# A nanobody against the heme-degrading monooxygenase HmoA

The starting design was a 122-residue nanobody set against helices and loops of HmoA from Streptosporangiales. All structures were modeled, so every effect on binding is a prediction rather than a measurement.

Target sequence: MIARVWRATAAHPGQYRRVFEEEVLHDLQEVPGFRGAYLLADGPELVTLTLFDSMAAVRRFAGDGYEHEHVTPAARATLLRSDPAVRHYEVLAQADGPGG

Starting nanobody: QLQLVESGGGLVQAGGSLRLSCTASGFGNRNGWFRQGPGKEREFVASIYKYSGSTYYADSVKGRFTISRDNAKNTLYLQMNSLKSEDTAVYYCATAEGAYGRLYYPENVDYWGKGTRVTVSS

Numbering runs sequentially along each chain, not by an antibody scheme. The binder's Arg30 formed salt bridges with target Asp27 and Glu30, while its Asn29, Tyr49, Tyr51 and Tyr56 gathered around target Glu30 to Pro32 and Arg60. Its long third loop reached target Glu23, Asp27, Phe61 and the stretch from His70 to Pro73.

Each design made one change to the reference, the best nanobody so far, and only improvements were carried forward.

## Y105K

Under Y105K, predicted affinity fell sharply. Binder Tyr105 had hydrogen-bonded to target Glu23 and rested against Thr72 and Pro73. With lysine, no reliable pose emerged, suggesting that a charge complementary to the glutamate could not replace the ring.

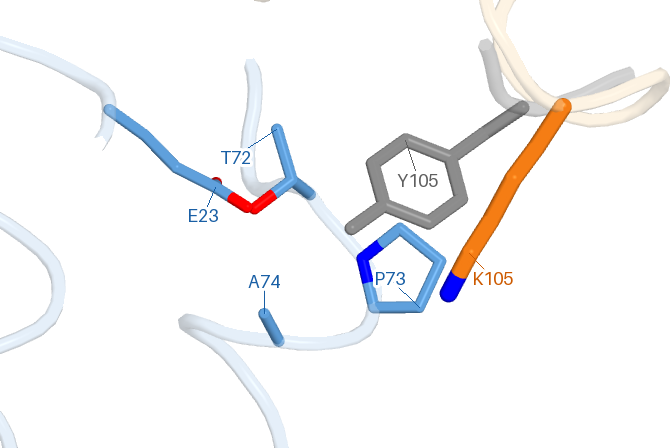
Y105K laid onto the earlier design's pose, with the old side chain gray, the new one orange, and target Glu23, Thr72 and Pro73 blue. Only one of the repeated predictions is pictured each time, with dashes for its possible hydrogen bonds; only those that persist from model to model count as bonds in the text.

## N108S

N108S strengthened predicted binding and was kept in the reference. Asparagine had only grazed target Thr72 and Pro73, whereas serine hydrogen-bonded to target His70. The shorter side chain probably placed its polar group better.

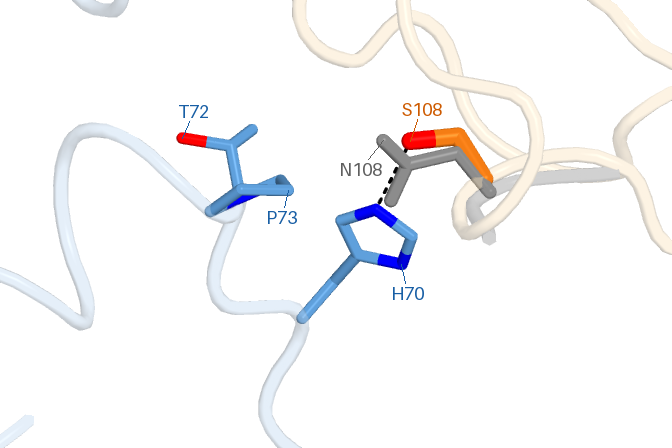
N108S with target His70, Thr72 and Pro73.

## Y104R

According to the prediction, the Y104R design bound better than the reference, which it replaced. Tyrosine had made no lasting contact, but arginine formed a salt bridge with target Glu23, the likely source of the gain. Binder Tyr100 also acquired a hydrogen bond to target Arg4.

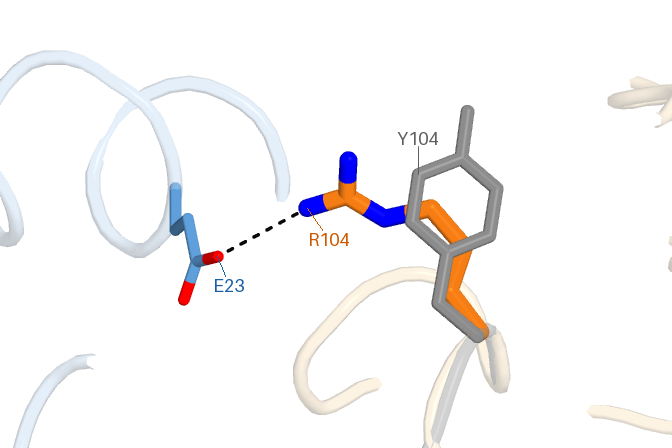
Y104R with target Glu23.

## Y51H

Under Y51H, computed affinity dropped steeply. Histidine lay against target Pro32 and Arg60, as tyrosine had. However, binder Asn29 lost its hydrogen bonds to the target backbone, and binder Tyr49 left target Val31. New contacts with target His26 and Asp27 apparently did not compensate for this rearrangement.

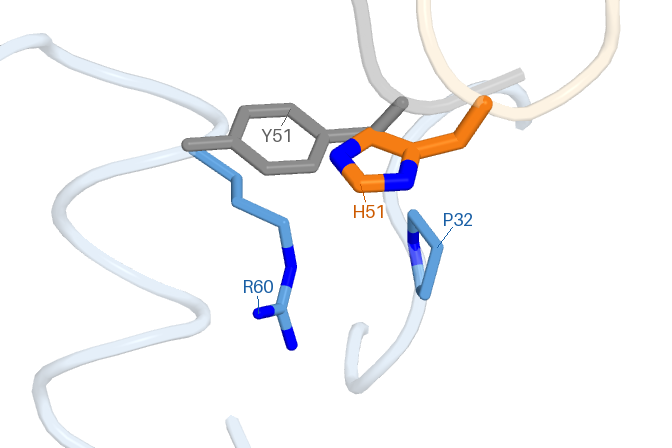
Y51H with target Pro32 and Arg60.

## N29F

N29F greatly weakened predicted binding. Binder Asn29 had hydrogen-bonded to the backbone of target Arg59 and Arg60 and leaned on the latter. The variant could not be placed with confidence, plausibly because phenylalanine is bulkier and cannot supply those bonds.

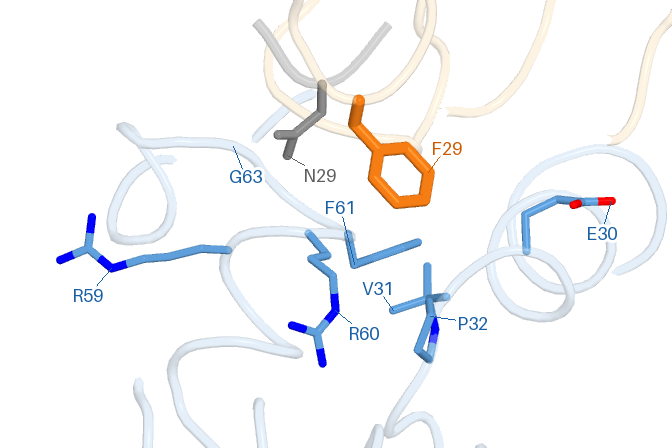
N29F with target Pro32, Arg59, Arg60 and Phe61.

## S108K

The S108K design was predicted to bind worse than the reference, in which serine now only brushed target His70. Lysine lay along target His70 and Val71 and hydrogen-bonded to the Val71 backbone. These added contacts did not explain the loss, though confining a flexible, charged chain may have carried a cost.

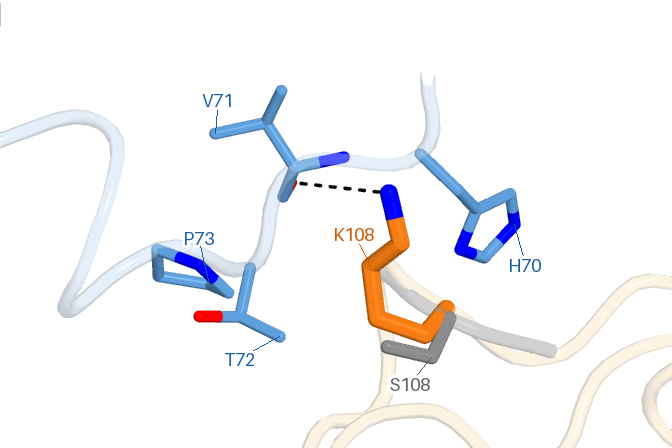
S108K with target His70 through Pro73.

## Y100H

Under Y100H, modeled affinity moved far downward. Tyrosine had hydrogen-bonded to target Arg4 and nestled against Phe61, Ala62 and His70. Histidine gave up target Arg4 and Ala62, while gaining contact with Val24 and a bond to the His70 backbone. The smaller ring probably filled this site less well, although contacts elsewhere shifted too.

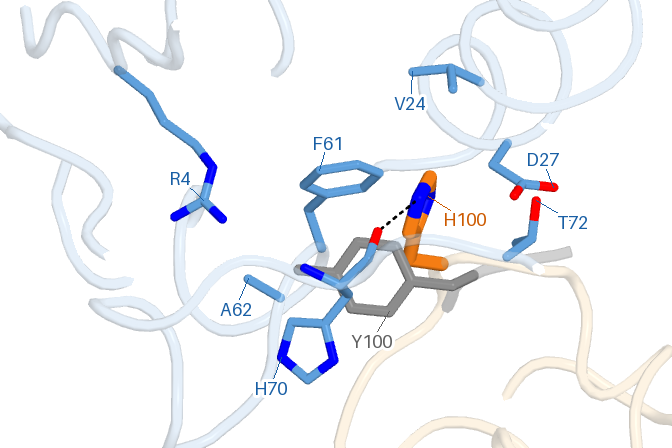
Y100H with target Arg4, Val24, Phe61, Ala62 and His70.

## Y105R

Y105R severely weakened predicted binding. Tyrosine had lain against target Glu23, Thr72 and Pro73, and arginine left the pose uncertain. As with lysine, positive charge seemed a poor substitute for an aromatic face bearing a hydroxyl.

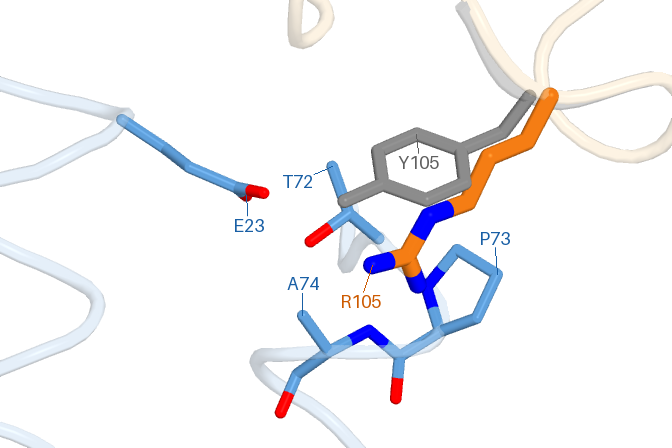
Y105R laid onto the earlier design's pose, with target Glu23, Thr72 and Pro73.

## G101K

In the prediction, the G101K design bound far worse than the reference. The backbone of binder Gly101 had hydrogen-bonded to target Asp27, and lysine yielded no dependable pose. The loop may have needed glycine's small size or its freedom of backbone angles.

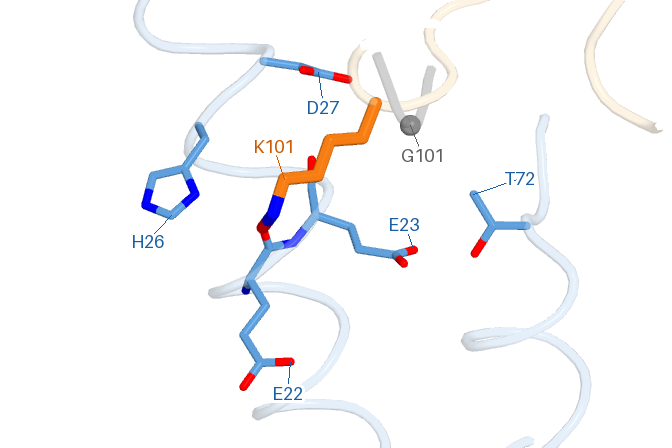
G101K with target Glu23, His26 and Asp27.

## N29G

Under N29G, expected affinity declined sharply. Glycine kept no stable contact where asparagine had held the backbone of target Arg59 and Arg60. Since both removing and enlarging the side chain hurt, the amide's hydrogen bonds were probably what mattered.

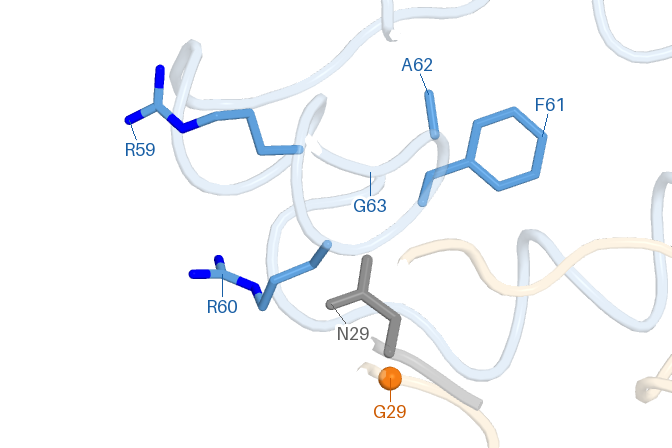
N29G with target Arg59 through Gly63.

## G101R

G101R greatly reduced computed binding. In place of glycine's backbone bond to target Asp27, there was no trustworthy pose to inspect. The result echoed lysine and suggested that nearby acidic groups could not offset a long side chain here.

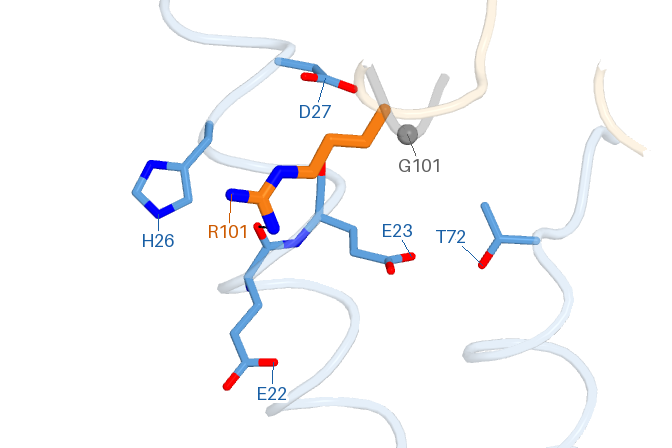
G101R with target Glu23, His26 and Asp27.

## N31S

The N31S design was predicted to bind better than the reference and took its place. Neither asparagine nor serine touched the target consistently, and binder Glu97 lost a hydrogen bond to the backbone of target Gly65. The contacts did not explain the improvement.

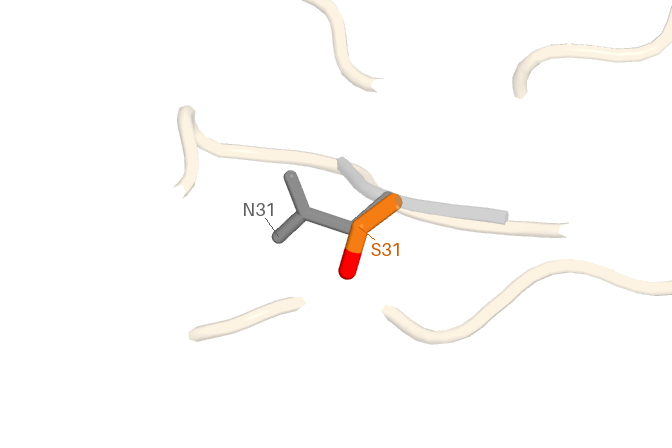
N31S, with no target residue close enough to be drawn.

## Y105M

Under Y105M, predicted affinity fell a long way. Methionine maintained none of tyrosine's contacts with target Glu23, Thr72 and Pro73. Binder Ser108 also lost the hydrogen bond to target His70 that it made in this reference. A flexible hydrophobic chain apparently could not stand in for the ring either.

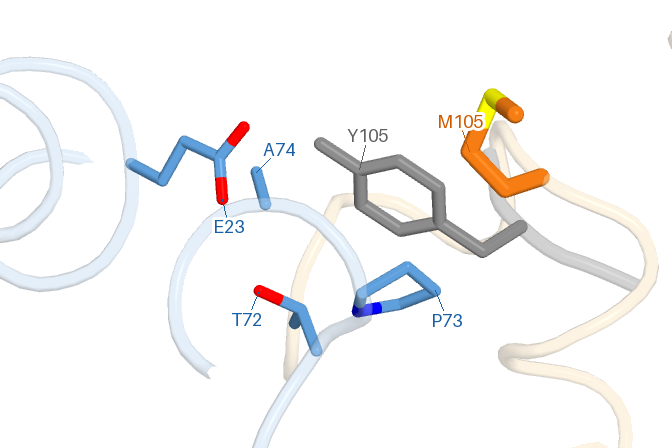
Y105M with target Glu23, Thr72 and Pro73.

## G98P

G98P weakened modeled binding by a wide margin. Glycine had skimmed target Phe61 to Gly63, while proline pressed against target Ala62 and His70. Binder Tyr100 lost contact with target Ala62, and binder Arg102 traded its backbone bond to target Asp27 for a salt bridge. Proline's rigidity may have reshaped the loop unfavorably.

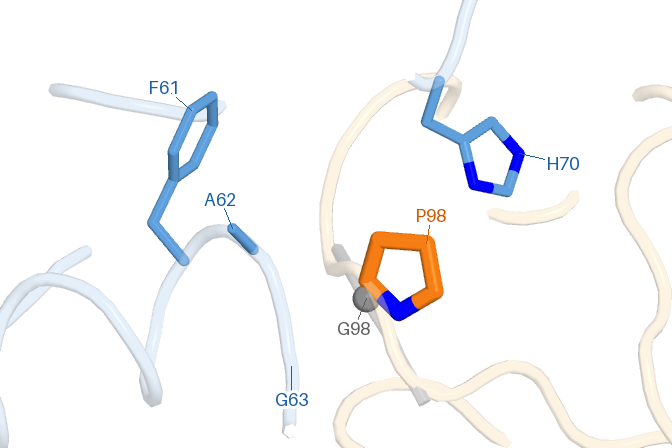
G98P with target Phe61, Ala62, Gly63 and His70.

## N29W

According to the prediction, the N29W design bound much worse than the reference. No convincing pose was found. Like phenylalanine, tryptophan presumably could not reproduce asparagine's close hydrogen bonding to the backbone of target Arg59 and Arg60.

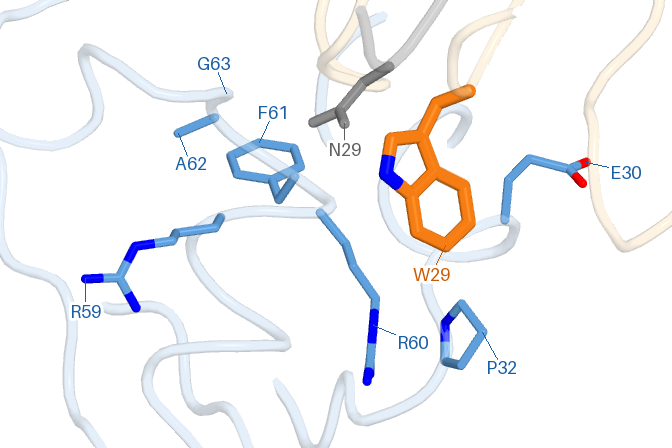
N29W with target Pro32, Arg59, Arg60 and Phe61.

## S52E

Under S52E, computed affinity dropped heavily. Serine had made only glancing contact with target Glu30, and the variant had no well-defined pose. A longer, negative side chain may have been repelled by that glutamate.

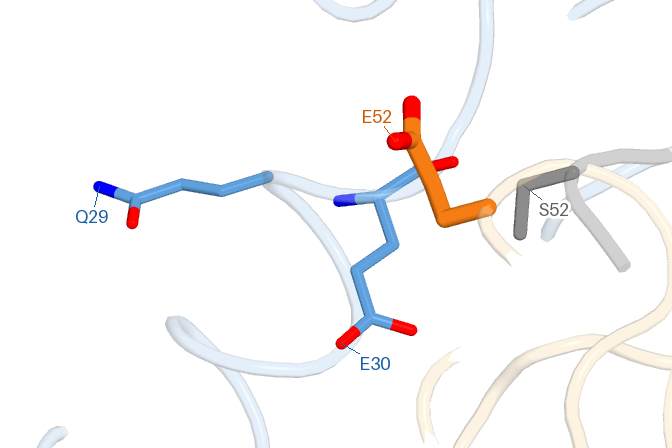
S52E with target Gln29 and Glu30.

## R104D

R104D sharply weakened predicted binding. Arginine had paired with target Glu23, whereas aspartate left the binder's placement unresolved. The ranking of positive arginine above neutral tyrosine and negative aspartate was consistent with charge complementarity.

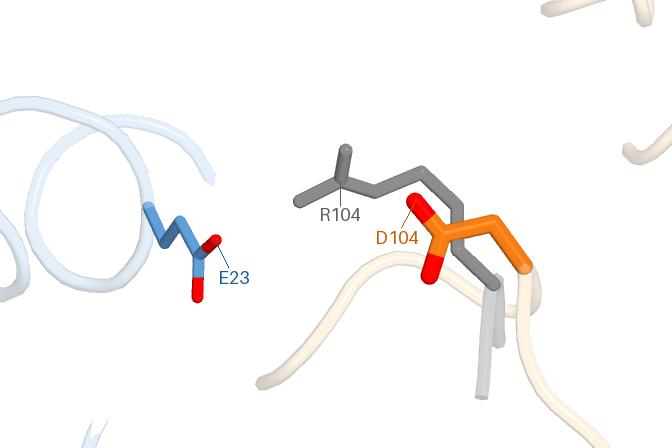
R104D with target Glu23.

## N31S/Y104R/S108 in the complete interface

The best design of the series carried N31S/Y104R/N108S and was predicted to bind far better than the start.

Final nanobody: QLQLVESGGGLVQAGGSLRLSCTASGFGNRSGWFRQGPGKEREFVASIYKYSGSTYYADSVKGRFTISRDNAKNTLYLQMNSLKSEDTAVYYCATAEGAYGRLRYPESVDYWGKGTRVTVSS

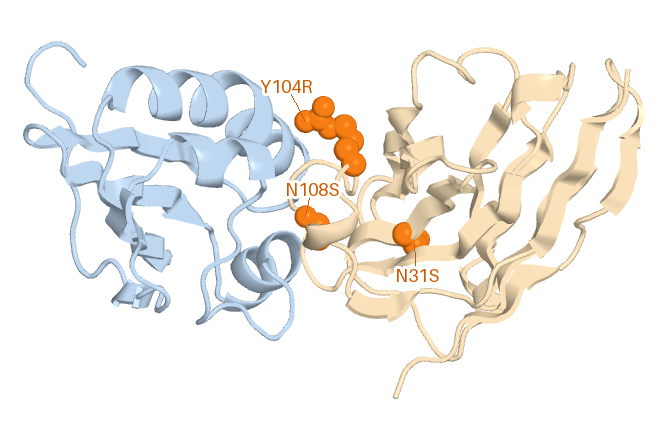
The whole final complex, with the target pale blue, the binder pale orange and the N31S/Y104R/N108S side chains as orange spheres.

## What the predictions favored against HmoA

The predictions favored a binder whose Asn29 hydrogen-bonded to the backbone of target Arg59 and Arg60, supported by tyrosines at binder positions 51, 100 and 105. These rings covered target Pro32 and Arg60, Phe61 and His70, and Thr72 and Pro73, respectively. The target's acidic helix suited positive partners in particular places: binder Arg104 paired with target Glu23, and binder Arg30, which was never varied, with target Asp27 and Glu30.

Small residues were preferred elsewhere in the binder, with glycine at 98 and 101 and serine at 31, 52 and 108. The predictions argued against replacing the amide at 29 or the ring at 105, and against histidine at 51 or 100. They also disfavored proline at 98, long basic chains at 101 or 108, and acidic side chains at 52 or 104, close to the target's glutamates.